Researcher: The target is a Bacteroidota general stress protein with an FMN-binding split barrel domain: MKLTNAAREIMSAAGTCALITLDEEGRPRVRAMDPFAPEGDFTVWFGTNSKSRKVNQIENDPRVTLYYLDGDASGYVMIHGTAQLINDPFEKEKRWKDAWEAFYKDKTEDYLLIKVSPIWMEVSSTSRGIYGDTITWQPPKVLFESVP

The starting nanobody, numbered sequentially along its chain, is: QVQLVESGGGSVQAGGSLRLSCAASGNVSILLIMGWFRQGPGKEREGVASITRRLGKTYYTDSVKGRFTISQDNAKNTIYLQMNSLKPEDTAMYFCAGGVRLGRYPLDEKYYNYWGRGTQVTVSS

Backbone model:
Amino acid sequence: MKLTNAAREIMSAAGTCALITLDEEGRPRVRAMDPFAPEGDFTVWFGTNSKSRKVNQIENDPRVTLYYLDGDASGYVMIHGTAQLINDPFEKEKRWKDAWEAFYKDKTEDYLLIKVSPIWMEVSSTSRGIYGDTITWQPPKVLFESVP
Amino acid sequence: QVQLVESGGGSVQAGGSLRLSCAASGNVSILLIMGWFRQGPGKEREGVASITRRLGKTYYTDSVKGRFTISQDNAKNTIYLQMNSLKPEDTAMYFCAGGVRLGRYPLDEKYYNYWGRGTQVTVSS
Repeated sequence: MKLTNAAREIMSAAGTCALITLDEEGRPRVRAMDPFAPEGDFTVWFGTNSKSRKVNQIENDPRVTLYYLDGDASGYVMIHGTAQLINDPFEKEKRWKDAWEAFYKDKTEDYLLIKVSPIWMEVSSTSRGIYGDTITWQPPKVLFESVP
Repeated sequence: QVQLVESGGGSVQAGGSLRLSCAASGNVSILLIMGWFRQGPGKEREGVASITRRLGKTYYTDSVKGRFTISQDNAKNTIYLQMNSLKPEDTAMYFCAGGVRLGRYPLDEKYYNYWGRGTQVTVSS
């Protein structure tokens, strides 16, 4: 099975993910998110409250990590990427869940998008036969962006 | 529908100073970032300085660091560019820009959706 196919299955089965941001002191901050399904290039979108701490944290430092726990608890997907904040009305109209009406009283002011562009990801899944290195235990990695 | 109007351009001798202003009007609440770009004679337009509206984080191209200062007054929906120690190489049309995206490269013009008409800055030797 391709690593990318396994990653999509894990992300779909998880339903939610952890979004890790960095605070002003460089400390990780974590919360659960309701993501949109990954795009073909593993770009992941979220909706969020424009006044939330995570928005300030991303504005200060766009480095983020996504973590998806496999639905059968046998592995995970971790994505290291960069975030953009998007307030474009056309993008916000395309990316909306009707259930969110109860949470975003003023979509113009309160609703903001986070777009995560992946740099690399790690995939682990015992149930799919995806194991780490036998010496270091490092999971297999997929690269999306060239690193000099 | 955001309108950006620059002012404060003009002519000055090398070593002098100028202060540019850019007033934003219309649906300004959608903007996440505002900035200054410039286009010199025969050159491509380049980012000079930008400032994020929420946190006031600033970014500068290397050639202006220590000489130019971007600031904002969000009550007036206005940004400023204080330009000190001006050089003939700073001669350009200066454009105000506003963006609804805030990403990895805040001086890249692809993140900017709204543009002013520009104001000319001329620095004589």

Where do they meet?

Modeller: All structures and binding outcomes here are computer predictions, not measurements. The nanobody's CDR3 pairs backbone to backbone with target Leu85 and Asn87, along a strand and the loop after it. CDR2 meets the target helix carrying Asn56, Glu59 and Asn60, while CDR1 reaches target Leu85, Asn87, Glu109 and Leu112.

Researcher: The first mutation is Val100Leu in CDR3, where valine pairs with target Asn87 and rests against Asp88. What happens?

Modeller: A large predicted loss, with no reliable pose. The longer side chain may fit poorly here.

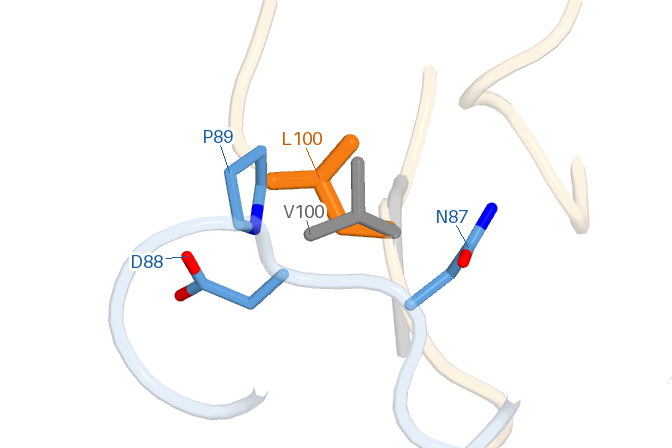
Val100Leu near target Asn87, Asp88 and Pro89, with the old side chain gray, the new one orange and target residues blue. Throughout, dashed lines are the polar contacts of just the one model drawn; the text follows the consensus of the predictions, so the two can differ.

Researcher: What about Lys110Arg, at a CDR3 position with no steady target contact?

Modeller: It is expected to reduce affinity sharply. No dependable pose emerges, which the contacts don't explain.

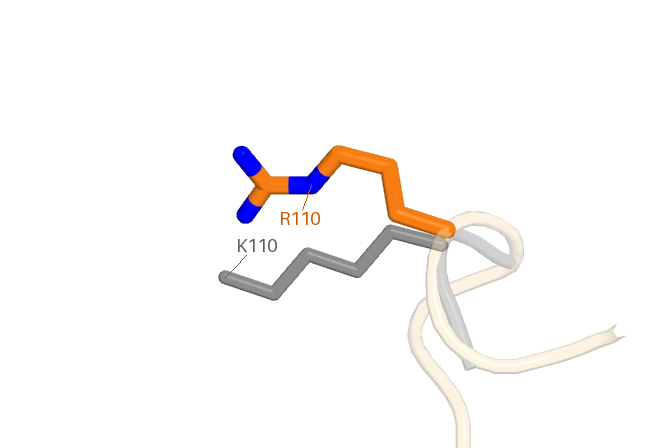
Lys110Arg, with no target residue close enough to draw.

Researcher: And Tyr111Met? That CDR3 tyrosine only grazes target Gln84.

Modeller: It comes out ahead in the prediction and becomes the current lead. Methionine also just brushes Gln84, so any benefit may be indirect, perhaps through the loop's shape.

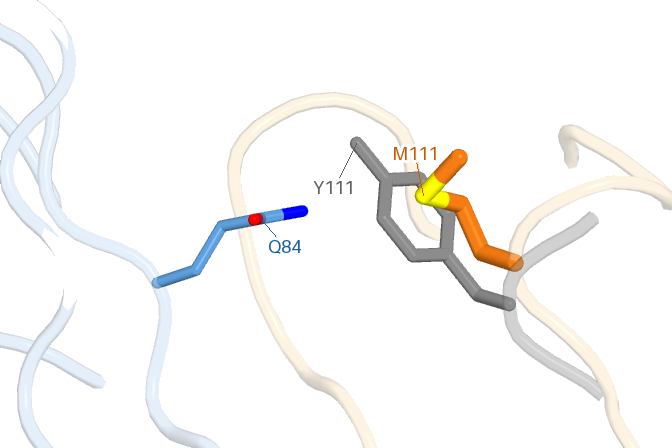
Tyr111Met beside target Gln84.

Researcher: Next come Ile30Gly and Lys57Tyr. In CDR1, Ile30 touches target Pro89 and hydrogen-bonds to Asn87 through its backbone. In CDR2, Lys57 bonds to the backbone of target Asn60.

Modeller: The modelled interface deteriorates badly. The nanobody adopts a different pose, with Gly30 making no lasting contact and Tyr57 lying against target Pro89 and Thr108 and bonding to Lys92. Either mutation could have loosened the original arrangement.

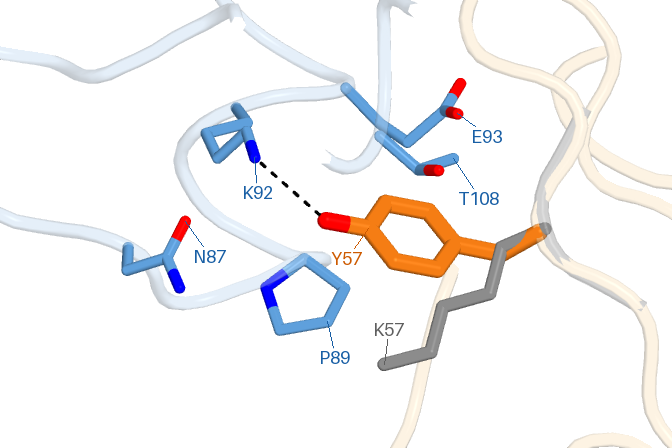
Lys57Tyr with the old binder overlaid, near target Pro89, Lys92 and Thr108.

Researcher: How does Val100Leu fare with Met111 present? The valine still contacts target Asn87 and Asp88.

Modeller: It is predicted to bind more weakly than the current lead. Leucine keeps both contacts, but binder Ile30 leaves target Pro89. Binder Ser29 bonds to target Glu109, and binder Arg101 forms a salt bridge with Glu91 while nearing the positive Lys115. That repulsion may contribute.

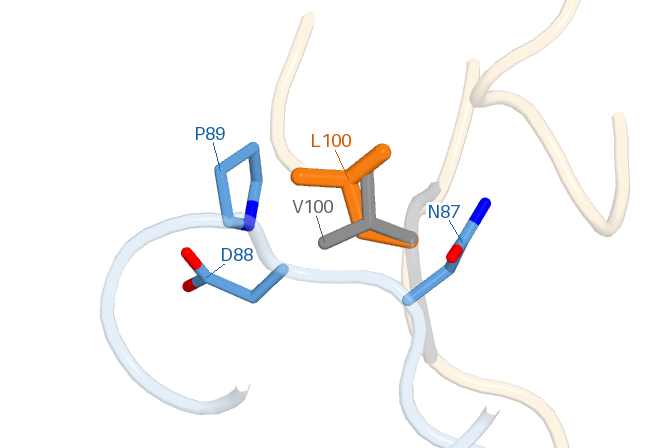
Val100Leu beside target Asn87, Asp88 and Pro89.

Researcher: Take Ile30Met with Leu55Tyr. Ile30 meets target Asn87 and Pro89, while CDR2's Leu55 lies against target Asn56 and Glu59, with a backbone bond to Glu59.

Modeller: The pair gives a predicted loss. Met30 keeps its contacts, and Tyr55 still packs but lacks the backbone bond. Binder Arg54 loses its bond to target Asn56 and approaches the like-charged Lys51, so the ring may be displacing CDR2.

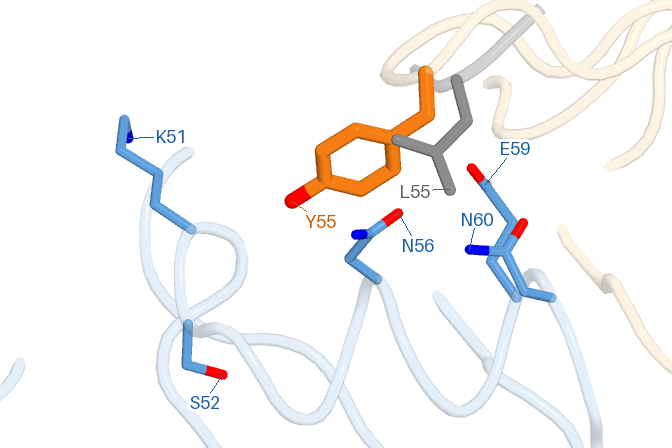
Leu55Tyr near target Lys51, Asn56 and Glu59.

Researcher: What of Lys57Gly with Arg104Asn? Lys57 bonds to the backbone of target Asn60, and CDR3's Arg104 now rests on target Thr82.

Modeller: They fall far behind in the prediction, leaving the pose uncertain. Shortening both side chains plausibly removes support on two sides, though I can't divide the blame.

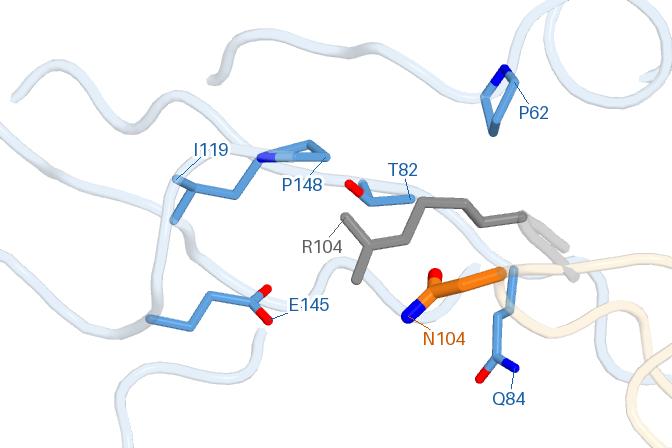
Arg104Asn near target Pro62, Thr82 and Gln84.

Researcher: Now Thr52Val and Leu102Gln. CDR2's Thr52 touches and hydrogen-bonds to target Glu59. CDR3's Leu102 packs against Glu59 and Leu85, and pairs with the Leu85 backbone.

Modeller: Predicted affinity drops steeply, and no convincing pose forms. Valine lacks the hydroxyl that suits a carboxylate, and glutamine puts a polar group against a hydrophobic residue. Either could be costly.

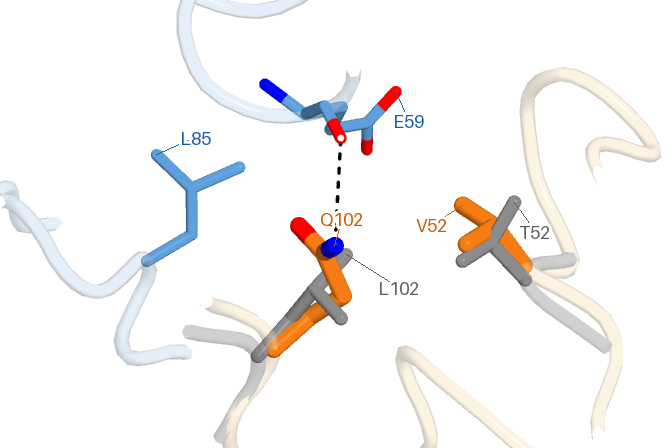
Leu102Gln and Thr52Val beside target Glu59 and Leu85.

Researcher: And Arg54Asn alone, where the CDR2 arginine bonds to target Asn56?

Modeller: This is expected to reduce affinity. Asparagine bonds to both Asn56 and Glu59, and binder Ser29 bonds to target Glu109. Those additions may not replace arginine's reach and positive charge near an acidic helix face.

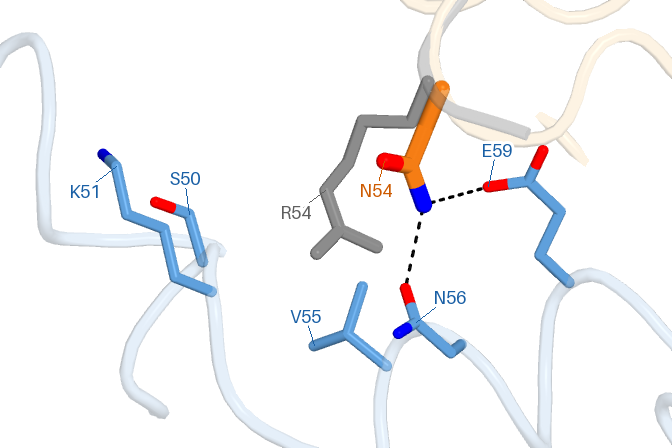
Arg54Asn near target Asn56 and Glu59.

Researcher: Consider Leu102Tyr with Arg104Phe, replacing the leucine on target Glu59 and Leu85 and the arginine on Thr82.

Modeller: The modelled interface deteriorates. Phe104 covers target Pro62 and Thr82, and binder Arg54 reaches target Val55. Tyr102 keeps the strand pairing and bonds to the Glu59 backbone, but no longer packs against Leu85, which may outweigh the additions.

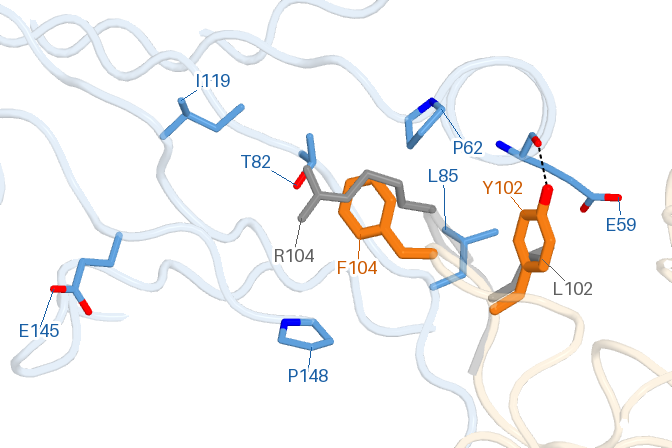
Leu102Tyr and Arg104Phe near target Glu59, Pro62, Thr82 and Leu85.

Researcher: What about Val100Ser and Leu102Thr? Both old residues pair with the target backbone, with valine packing against Asp88 and leucine against Glu59 and Leu85.

Modeller: That variant is predicted to bind more weakly. The pairing survives, Ser100 bonds to target Asp88, binder Arg101 forms a salt bridge to it, and binder Lys57 adds a bond to Asn60. But Thr102 loses leucine's packing, and polar contacts apparently don't compensate.

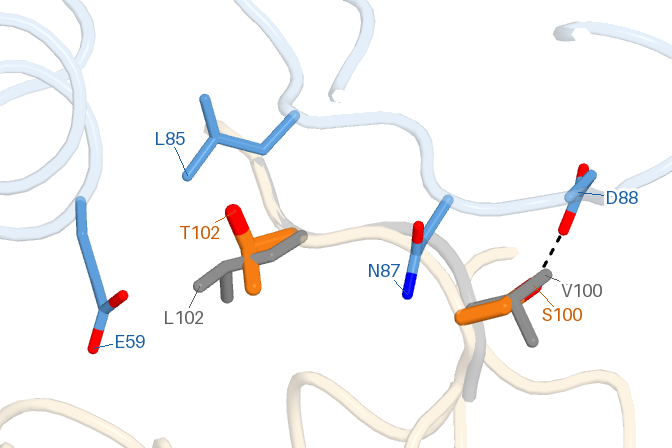
Val100Ser and Leu102Thr near target Glu59, Leu85, Asn87 and Asp88.

Researcher: Then Leu32Tyr, where the CDR1 leucine nestles among target Leu85, Ile86, Asn87 and Leu112?

Modeller: The predicted loss is large, and the pose is unresolved. This mostly hydrophobic patch probably has no room for a hydroxyl-bearing ring.

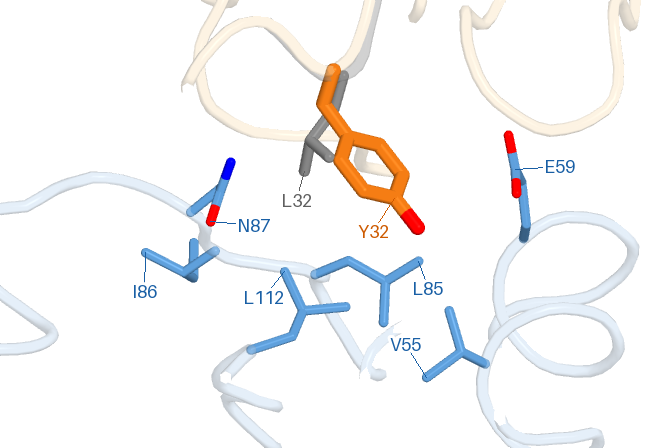
Leu32Tyr among target Leu85, Ile86, Asn87 and Leu112.

Researcher: Suppose Arg54Asn comes with Leu102Phe, changing the residues that meet target Asn56, Glu59 and Leu85.

Modeller: It comes out far behind in the prediction. Asn54 still bonds to Asn56, and Phe102 keeps the backbone pairing but loses the packing against Leu85. Binder Ile30 also leaves target Pro89. Arg54Asn alone costs less, suggesting that the ring adds a penalty.

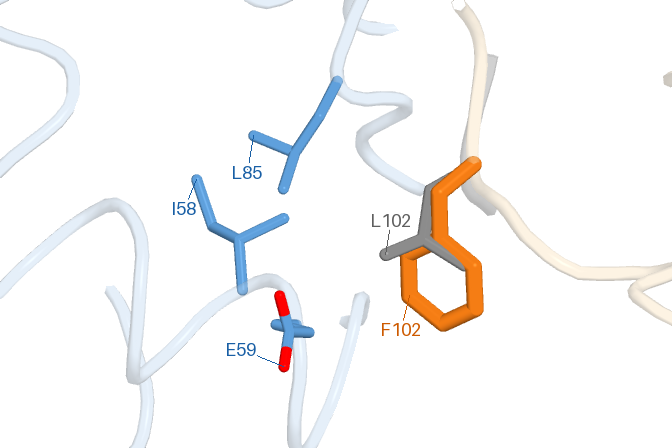
Leu102Phe near target Ile58, Glu59 and Leu85.

Researcher: How about Val100Leu with Arg101Tyr? Valine meets target Asn87 and Asp88, and the CDR3 arginine rests on Ile86.

Modeller: The pair is expected to enhance affinity and joins Met111 in the current lead. Leu100 keeps valine's contacts, while Tyr101 spreads over target Gln84, Ile86 and Asp88 and hydrogen-bonds to Asp88. Binder Lys57 adds a bond to target Asn60, though Ile30 leaves Pro89. Since Val100Leu alone falls behind, tyrosine makes the difference here, probably by covering the strand with its ring.

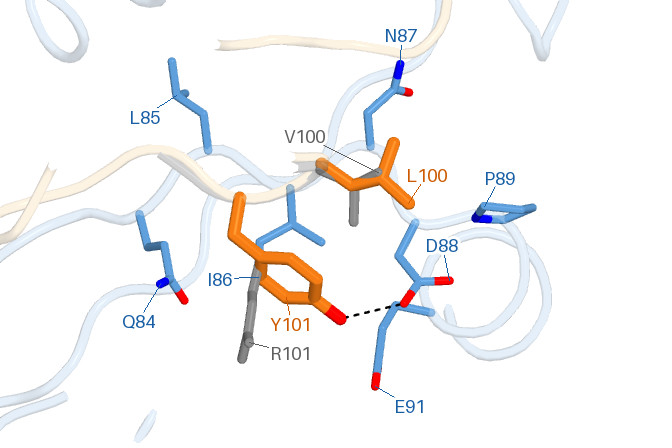
Val100Leu and Arg101Tyr along target Gln84, Ile86, Asn87 and Asp88.

Researcher: Next are Leu55Ser and Tyr105Trp. Leu55 lies against target Asn56 and Glu59, while CDR3's Tyr105 has no regular partner.

Modeller: They bring a predicted loss. Ser55 bonds to Glu59 but gives up the packing, and binder Thr52 loses its own Glu59 bond. Trp105 finds no steady contact, so the thinner cover on the helix is the likelier cause.

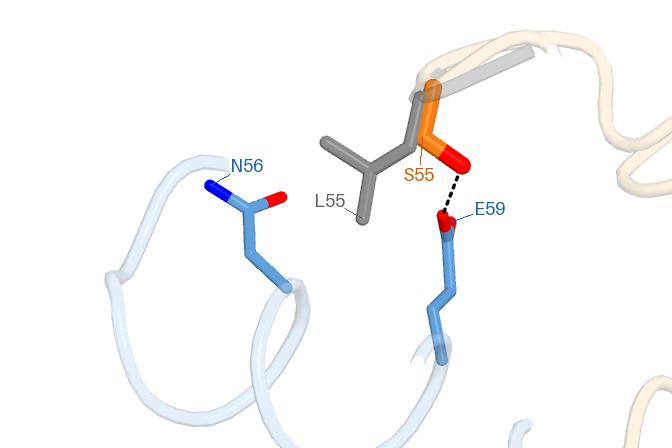
Leu55Ser beside target Asn56 and Glu59.

Researcher: And Leu102Phe with Gly103Arg? The leucine sits on target Glu59 and Leu85, and the glycine skims Ala83 and Gln84.

Modeller: Binding is predicted to be much weaker, with no trustworthy pose. Two bulkier neighbours may crowd the strand pairing.

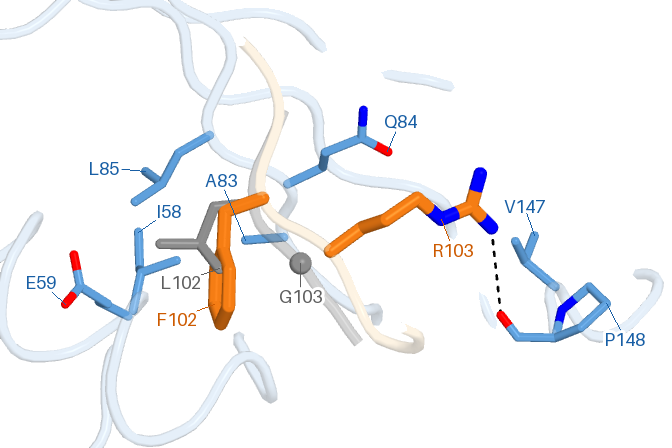
Leu102Phe and Gly103Arg near target Glu59, Ala83, Gln84 and Leu85.

Researcher: What about Leu102Glu with Arg104Asn, again replacing the residues on target Glu59, Leu85 and Thr82?

Modeller: The modelled interface deteriorates severely. Glu102 keeps leucine's contacts but puts a negative charge beside Glu59, a likely source of repulsion. Asn104 bonds to Thr82 and touches Gln84, while binder Lys57 loses its added bond to target Asn60.

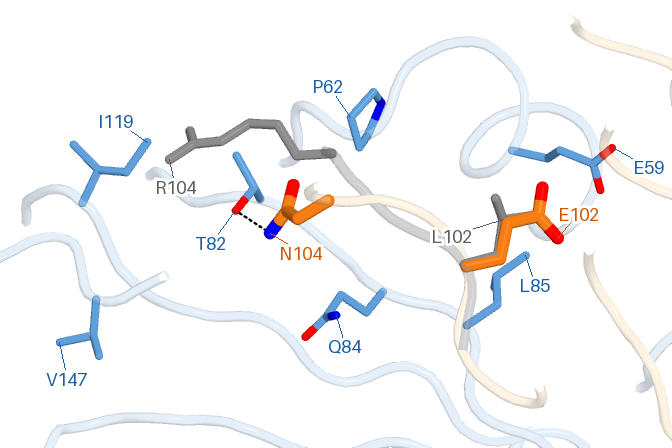
Leu102Glu and Arg104Asn near target Glu59, Thr82, Gln84 and Leu85.

Researcher: Which design is best overall?

Modeller: The one carrying Val100Leu, Arg101Tyr and Tyr111Met, which has a confident modelled interface and is predicted to bind far more tightly than the start: QVQLVESGGGSVQAGGSLRLSCAASGNVSILLIMGWFRQGPGKEREGVASITRRLGKTYYTDSVKGRFTISQDNAKNTIYLQMNSLKPEDTAMYFCAGGLYLGRYPLDEKMYNYWGRGTQVTVSS

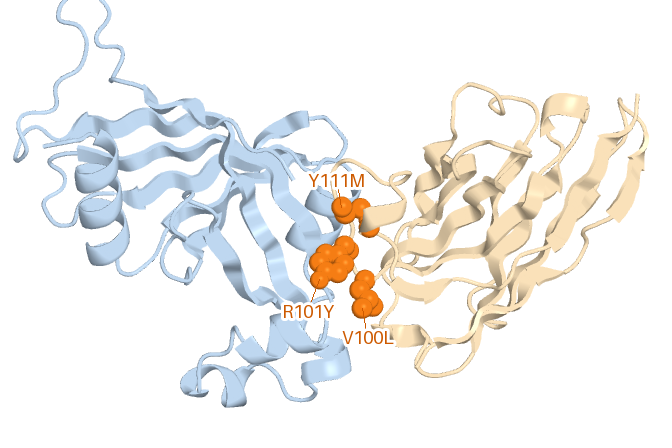
The final complex, with the target pale blue, the binder pale orange and the changed side chains as orange spheres.

Researcher: So what does this target want from a binder?

Modeller: The predictions favor backbone pairing from binder positions 100 and 102 to target Asn87 and Leu85, with tyrosine between them covering Ile86 and bonding to Asp88. Leucine at 100 is favored only alongside that tyrosine. Leucines at binder positions 32 and 102 suit the patch around target Leu85, and methionine beats tyrosine at 111.

Against the target helix, they favor keeping binder Thr52, Arg54, Leu55 and Lys57, with Ile30 and Arg104 on the flanks, though most of these are changed only in pairs. They argue against rings at 32 or 102, negative charge beside target Glu59, and trading hydrophobic packing for extra hydrogen bonds.